# Designing a minibinder against a bacterial cupin protein

The target is a bacterial Cupin 2 conserved barrel domain-containing protein, or possibly one domain of it. The site lies mostly on its β-strands, where hydrophobic side chains mix with lysines and arginines.

Target sequence: MLEIIRIPQGKVFIKQTSAGTSEGLLSLDPGQEISGHNKPIFEELEQLRGESIIRIYEETSVIMEKKLMPGDKYTIPMNKTHTHLNPLDSPSVLMWKFHGNAMDIINLLRINYGQ

Starting 94-residue binder: SKEFFKLGFLNDPEFMKKLGKEAIKYLAEGSLKGLKRKAAELYKEGLKETKEERGLLDKVSDKELEEIAEVLYLNQVSQHKNEEEWAKSLAANQ

In silico complex, binder last:
């Protein structure tokens, strides 16, 4: 069953959750930026519509910046602070997949924004 | 108020049957653009029924329904090589 959660920057779509994997989509409104999390899990991305700019940080410095065009894939390494930015004036849609246990992150979204 | 949708209609056999019928029609006519438009209409209809059932009509705009339907479409197509293979899958599963 697909879940949809409104967040200030757009919408999170949750396709499935488990202790081993979780997957869904992120729709970012024009110009919005969302902070990722710094957890010991891999996050795979695939851009579906629009663009995303992924920034990886060490402390406060950007150490990697990657633009994703539709069809591009990218893997965010574990334990890295990162952000997702929609640089366009139209919605950006990407798929995300966590490899590892992301249940606490997803449950926090449900508690804070969902039902 | 918080808004969260659990979209049960996406697993409904009758909903899948409607999509399959439209896919057969557009595959025969060669109009993939028509299938995209009809699929978006069907997603929006299912979302409106969910919204009304939960009493959230005044909190979800038609624009937001269209945005959600677009994401649902992208999610479905992304599971296939291309839009034509998506349409063939819909036709086979009705």
């Amino acid at each position: 069953m697909l879940e949809i959660i409104r967040i200030p920057q757009g919408k999170v779509f949750i396709k499935q959750t488990s202790a081993g994997t979780s997957e869904g989509l992120l729709s970012l409104d024009p110009g919005q930026e969302i902070s990722g999390h710094n957890k010991p899990i891999f996050e795979e991305l695939e851009q579906l519509r629009g663009e995303s700019i992924i920034r990886i940080y060490e402390e406060t410095s950007v150490i990697m910046e990657k633009k994703l065009m539709p069809g591009d894939k990218y893997t965010i390494p574990m334990n890295k602070t990162h952000t997702h930015l929609n640089p366009l004036d139209s919605p950006s849609v990407l798929m995300w997949k966590f490899h590892g246990n992301a249940m606490d992150i997803i449950n926090l979204l449900r508690i804070n924004y969902g039902q | 108020s918080k808004e969260f949708f659990k979209l049960g209609f996406l697993n409904d056999p009758e909903f899948m049957k409607k999509l399959g019928k439209e896919a057969i029609k557009y595959l025969a006519e060669g109009s993939l653009k028509g299938l995209k438009r009809k699929a978006a209409e069907l997603y929006k209809e299912g979302l409106k029924e969910t919204k009304e059932e939960r009493g959230l009509l005044d909190k979800v705009s038609d624009k937001e329904l269209e945005e959600i339907a677009e994401v649902l479409y992208l999610n479905q197509v992304s599971q296939h090589k291309n839009e034509e293979e998506w349409a063939k899958s819909l036709a086979a599963n009705q």

All structures and binding outcomes here come from computational prediction, not from measurement.

At the start, a short binder strand pairs with the target's N-terminal strand, and the binder's third helix lies across the neighbouring surface. Each step modifies the best design so far. Residues belong to the binder unless marked as the target's.

## Step 1: Gly8Ala

Problem: Gly8, in a loop, grazes target Met1. What does adding a methyl group do?

Solution: Computed binding is about level, and the starting design stays. Ala8 also only grazes target Met1.

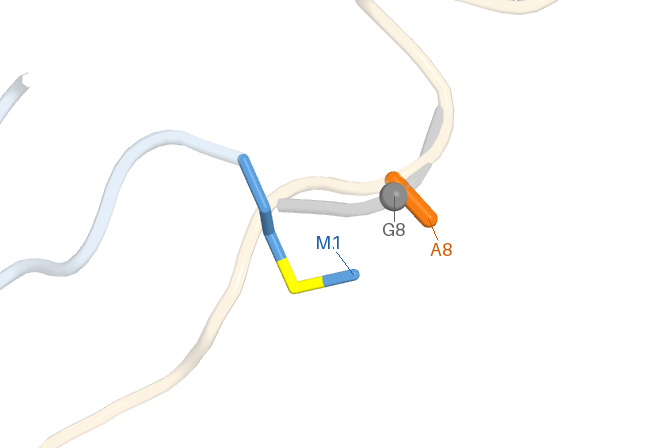
Gly8Ala near target Met1, with old side chains in gray, new ones in orange and target residues in blue. Dashes in these pictures mark polar contacts in a single prediction; the text follows the consensus of the predictions, so the two can differ.

## Step 2: Lys2Leu + Ile68Gln + Val71Trp

Problem: Loop residue Lys2 brushes target Gln115. In helix 3, Ile68 rests on target Ile4 and Lys11, and Val71 on target Phe13, Leu25 and Val93. How does replacing them fare?

Solution: The modelled interaction gets far weaker, and the variant is dropped. It cannot be placed reliably on the target, so its contacts are unknown. Polar glutamine or bulky tryptophan may fit this hydrophobic patch poorly.

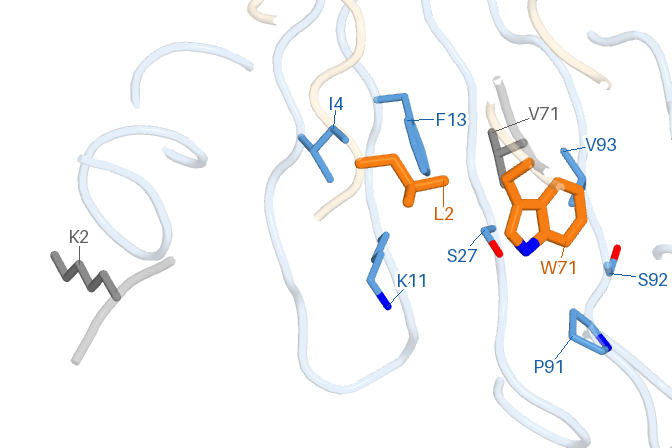
Val71Trp and Lys2Leu laid onto the earlier pose, with target residues including Phe13 and Val93.

## Step 3: Lys2Asp + Glu3Lys + Ile24Val

Problem: Lys2 brushes target Gln115, Glu3 forms a salt bridge with target Arg6, and Ile24 in helix 1 has no lasting target contact. What follows from reversing both charges and trimming Ile24?

Solution: Predicted binding hardly moves, so the starting design remains. Asp2 and Lys3 hydrogen-bond to target Arg6 through their backbones, and Lys3 meets target Tyr113. These contacts may offset the lost salt bridge.

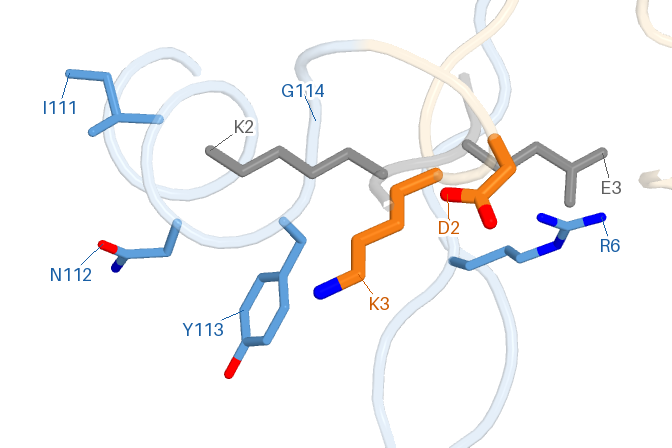
Glu3Lys and Lys2Asp with target Arg6, Tyr113 and Gly114.

## Step 4: Glu3Ala + Lys6Glu + Lys51Trp

Problem: Glu3 pairs with target Arg6, strand residue Lys6 lies against target Met1 and Glu3, and Lys51 in helix 2 has no regular target partner. What do these substitutions do?

Solution: They are predicted to boost binding and are carried forward. Trp51 reaches target Ile4, Ala3 makes only glancing contacts, and Glu6 keeps target Met1 but sits near the like-charged target Glu3. The new hydrophobic contact may help, though no substitution is tested alone.

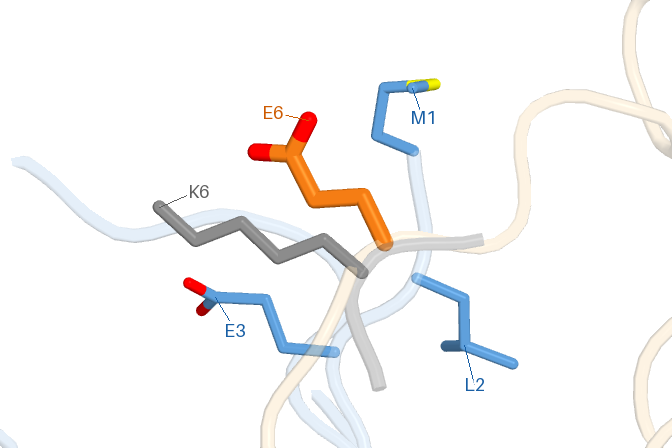
Lys6Glu with target Met1, Leu2 and Glu3.

## Step 5: Glu6Ile

Problem: Glu6 touches target Met1, close to the negative target Glu3. Does removing its charge matter?

Solution: The calculation is largely indifferent, and Glu6 stays. Ile6 still meets target Met1, which suggests the repulsion costs little.

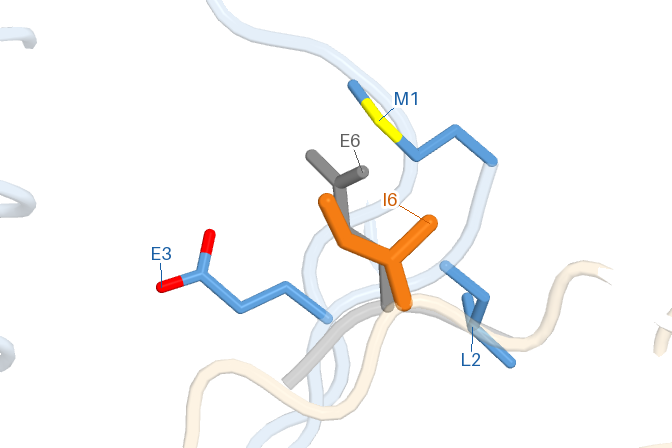
Glu6Ile with target Met1, Leu2 and Glu3.

## Step 6: Lys2Glu + Gly8Ala

Problem: Lys2 now lies against target Tyr113 and Gly114, while Gly8 grazes target Met1. How does this pair fare?

Solution: Computed binding goes up, and both substitutions join the best design so far. The Glu2 backbone hydrogen-bonds to target Arg6, Ala8 settles on target Met1, and Ser1 on target Gly114. Since Gly8Ala alone is neutral in step 1, Glu2 or the combination is probably responsible.

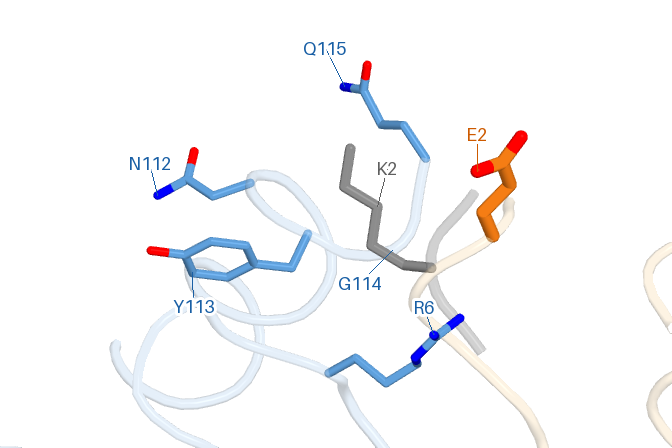
Lys2Glu with target Arg6, Tyr113, Gly114 and Gln115.

## Step 7: Glu2Asp + Ala3Glu + Leu10Gly

Problem: Glu2 and Ala3 make backbone hydrogen bonds to target Arg6, and loop residue Leu10 covers target Leu2. What happens when all three change?

Solution: The set is strongly disfavored by the calculation and is discarded. None of the new residues holds a target contact, and Phe4 leaves target Ile5. Lost backbone bonds and lost leucine packing may both contribute.

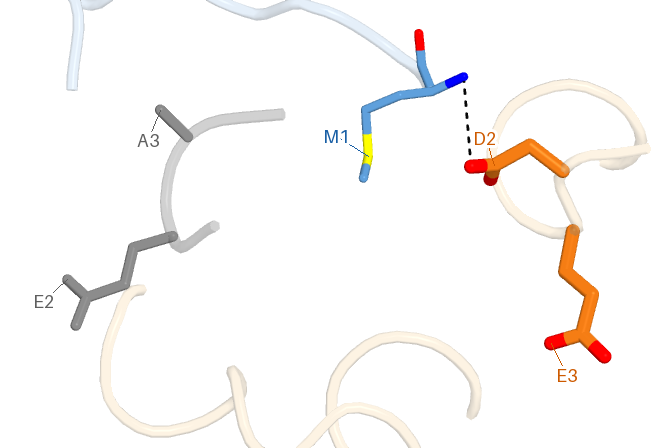
Ala3Glu and Glu2Asp with target Met1, the old binder laid onto the new pose.

## Step 8: Leu10Ile + Leu72Arg

Problem: Leu10 covers target Leu2, while Leu72 in helix 3 skims target Leu2 and Phe13. What do a reshaped side chain and a new charge bring?

Solution: Computed binding goes down sharply, so both leucines stay. Ile10 loses target Leu2, Arg72 only skims it, and positions 2 and 3 lose their bonds to target Arg6. Either the altered branching or a charge beside hydrophobic residues could be the cause.

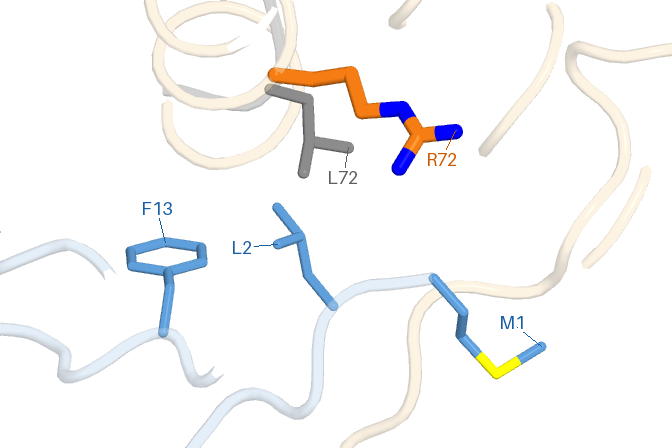
Leu72Arg with target Met1, Leu2 and Phe13.

## Step 9: Phe4Tyr + Leu74Phe

Problem: Strand residue Phe4 nestles among target Glu3, Ile5, Arg110 and Gly114. Leu74 in helix 3 meets target Arg49 and Val93. How do larger side chains fare?

Solution: They are predicted to diminish binding greatly and are not kept. Tyr4 hydrogen-bonds to target Glu3 but loses target Arg110, while Phe74 trades target Val93 for target Leu48. These modest shifts do not explain so large a drop.

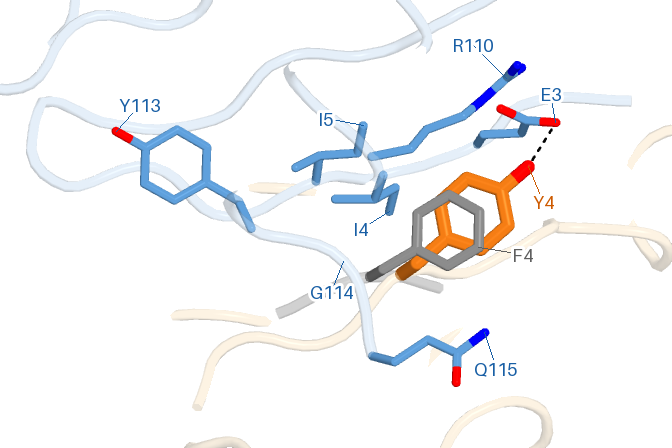
Phe4Tyr with target Glu3, Ile5, Arg110 and Gly114.

## Step 10: Glu2Val + Phe4Leu + Leu74Met

Problem: Glu2 bonds to target Arg6, Phe4 spans target Glu3, Ile5, Arg110 and Gly114, and Leu74 meets target Arg49 and Val93. What do these nonpolar replacements do?

Solution: The modelled interaction gets much weaker, and none is retained. Val2 shifts to target Glu3 and Gly114, Leu4 keeps only target Glu3, and Phe5 loses its backbone bond to target Ile4. Met74 preserves the leucine's contacts, so the trouble probably lies near the binder's N-terminus.

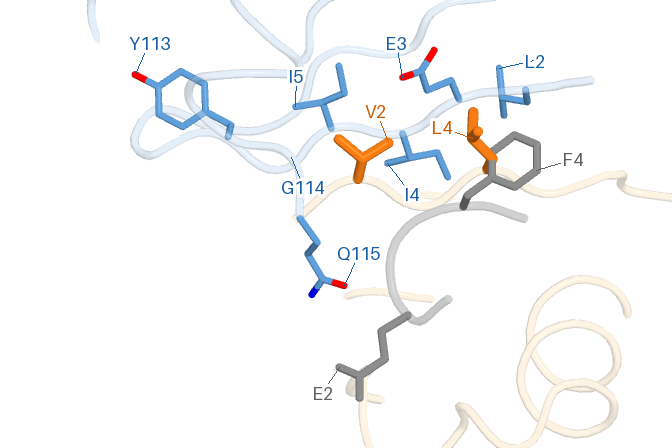
Phe4Leu and Glu2Val with target Glu3, Ile5 and Gly114, the old binder laid onto the new pose.

## Step 11: Ala3Lys + Ala8Glu + Ile68Glu

Problem: Ala3 contacts target Arg6 and Tyr113, Ala8 target Met1, and Ile68 target Ile4, Lys11 and Phe13. What if each becomes charged?

Solution: The calculation heavily disfavors this variant, which is set aside. Glu68 keeps those neighbours and adds a salt bridge to target Arg6, but Lys3 and Glu8 scarcely reach the target. The bridge apparently cannot make up for looser N-terminal contacts or a charge among hydrophobic groups.

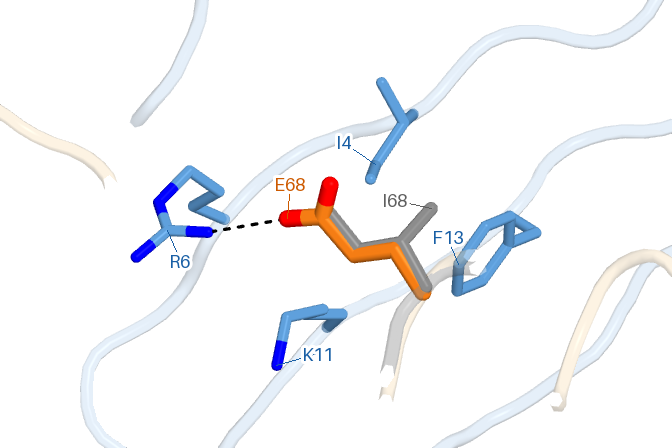
Ile68Glu with target Ile4, Arg6, Lys11 and Phe13.

## Step 12: Ser1Thr + Glu64Tyr

Problem: Ser1 hydrogen-bonds to the backbone of target Tyr113, Gly114 and Gln115. Glu64 in helix 3 forms salt bridges with target Arg6 and Lys11. What does replacing them do?

Solution: Computed binding falls steeply, so Ser1 and Glu64 remain. Thr1 disengages, Tyr64 lies against both basic target residues without pairing their charges, and backbone bonds to target Arg6 disappear. Glu64 may help hold that arginine in place.

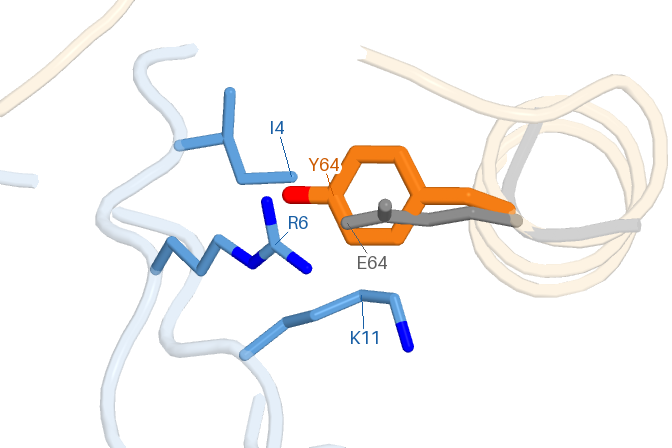
Glu64Tyr with target Ile4, Arg6 and Lys11.

## Step 13: Glu2Lys + Phe4Leu + Glu64Ser

Problem: Both glutamates engage target Arg6, Glu64 also pairs with target Lys11, and Phe4 rests on target Ile5 and its neighbours. How does this combination fare?

Solution: The modelled interaction is far weaker, and the best design so far stands. Lys2 hydrogen-bonds to the backbone of target Gln115, Leu4 loses its grip, and Ser64 only brushes target Lys11. With steps 10 and 12, this suggests that the ring at 4 and the acid at 64 matter, though neither is isolated.

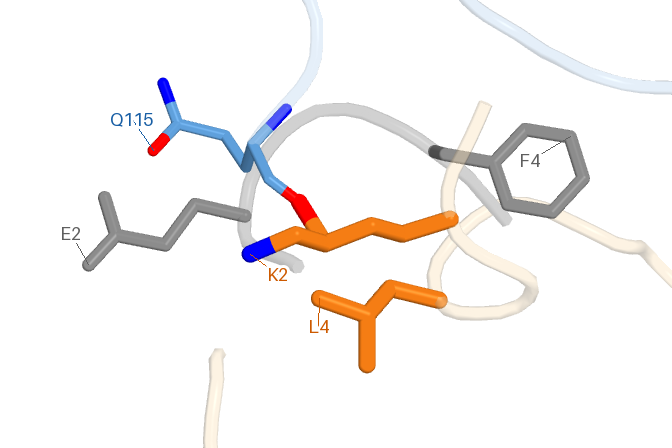
Phe4Leu and Glu2Lys with target Gln115, the old binder laid onto the new pose.

## Step 14: Ala3Glu + Asn75Ser

Problem: Ala3 pairs its backbone with target Arg6. Asn75 in helix 3 hydrogen-bonds to target Lys15 and touches target Leu25. What comes of lengthening one and shortening the other?

Solution: The pair is predicted to diminish binding and is dropped. Ser75 keeps both partners, but Glu3 leaves target Arg6, and the Phe5 backbone switches from target Ile4 to target Leu2. This slip in strand pairing is a plausible cause.

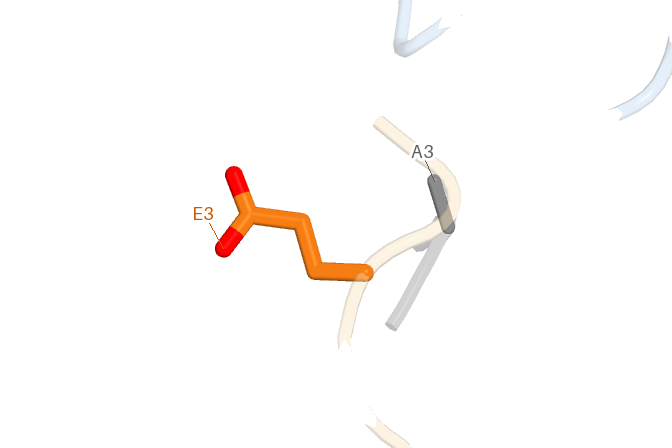
Ala3Glu, the old binder laid onto the new pose, with no target residue near enough to draw.

## Step 15: Glu2Trp + Leu72Tyr

Problem: The Glu2 backbone bonds to target Arg6, and Leu72 skims target Leu2 and Phe13. What do aromatic side chains do here?

Solution: Computed binding goes far down, and neither is kept. Trp2 leans on target Arg6, while Tyr72 hydrogen-bonds to the backbone of target Leu2 and touches target Ile4. Ala3 and Phe5 lose their backbone pairing, which likely outweighs those gains.

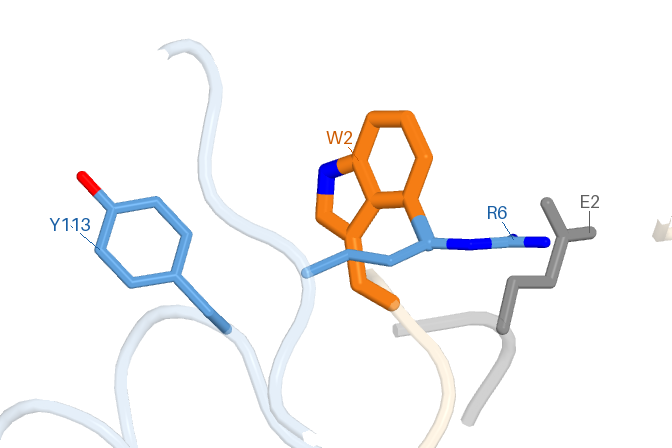
Glu2Trp with target Arg6 and Tyr113.

## Step 16: Ala28Pro

Problem: Ala28 in helix 1 has no persistent contact with the target. What does proline do there?

Solution: The substitution is favored by the calculation and is kept. Pro28 also stays off the interface, but Leu72 now presses on target Leu2, and Phe5 moves its packing from target Ile4 to target Arg6. No direct contact explains the gain; proline's restricted backbone may subtly adjust the fold.

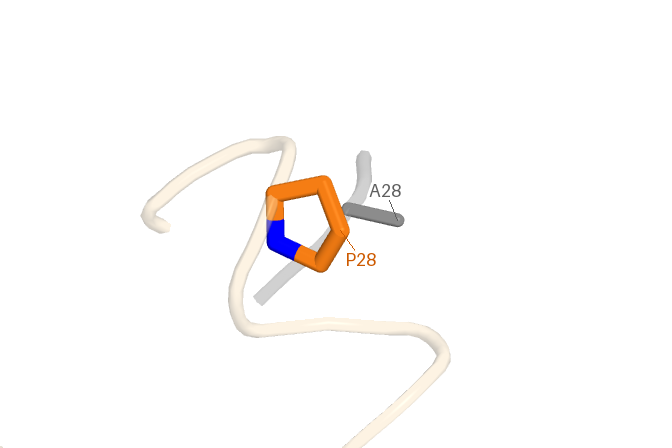
Ala28Pro, with no target residue near enough to draw.

## What this target wants from a binder

The best design overall carries Lys2Glu + Glu3Ala + Lys6Glu + Gly8Ala + Ala28Pro + Lys51Trp. Its interface is confidently modelled, and its predicted binding is far stronger than at the start.

Final sequence: SEAFFELAFLNDPEFMKKLGKEAIKYLPEGSLKGLKRKAAELYKEGLKETWEERGLLDKVSDKELEEIAEVLYLNQVSQHKNEEEWAKSLAANQ

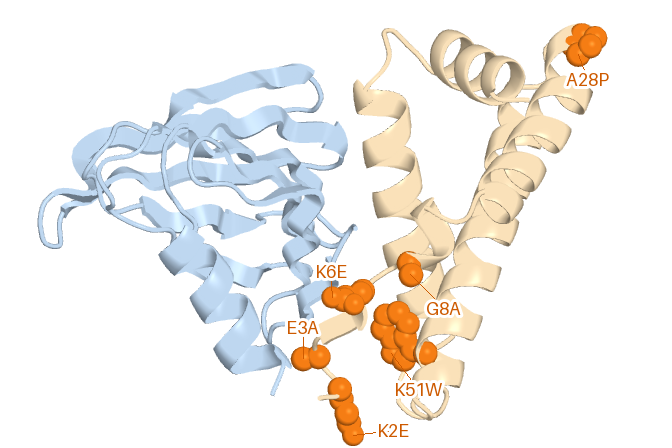
The final complex, with the target pale blue, the binder pale orange and side chains that differ from the start as orange spheres.

The predictions favor backbone pairing along the target's N-terminal strand, joining Ala3, Phe5 and Leu7 to target Arg6, Ile4 and Leu2, respectively. Around it they favor serine at 1, glutamate at 2, alanine at 3 and 8, phenylalanine at 4 and leucine at 10. Position 6 tolerates a charged or a hydrophobic side chain. Pro28 and Trp51 have no steady target contact in the final model, so any benefit is probably indirect.

On helix 3, the favored design sets aliphatic Ile68, Val71, Leu72 and Leu74 against the target's hydrophobic surface. Acidic Glu64 pairs with target Arg6 and Lys11, Glu70 pairs with target Arg49, and polar Asn75 hydrogen-bonds to target Lys15.

The predictions disfavor variants that put charge or aromatic bulk into those aliphatic positions, replace Phe4 or Leu10, or remove the acid at 64, although these lessons all come from combined substitutions. Above all, they argue against gaining a side-chain contact at the expense of the strand's backbone pairing.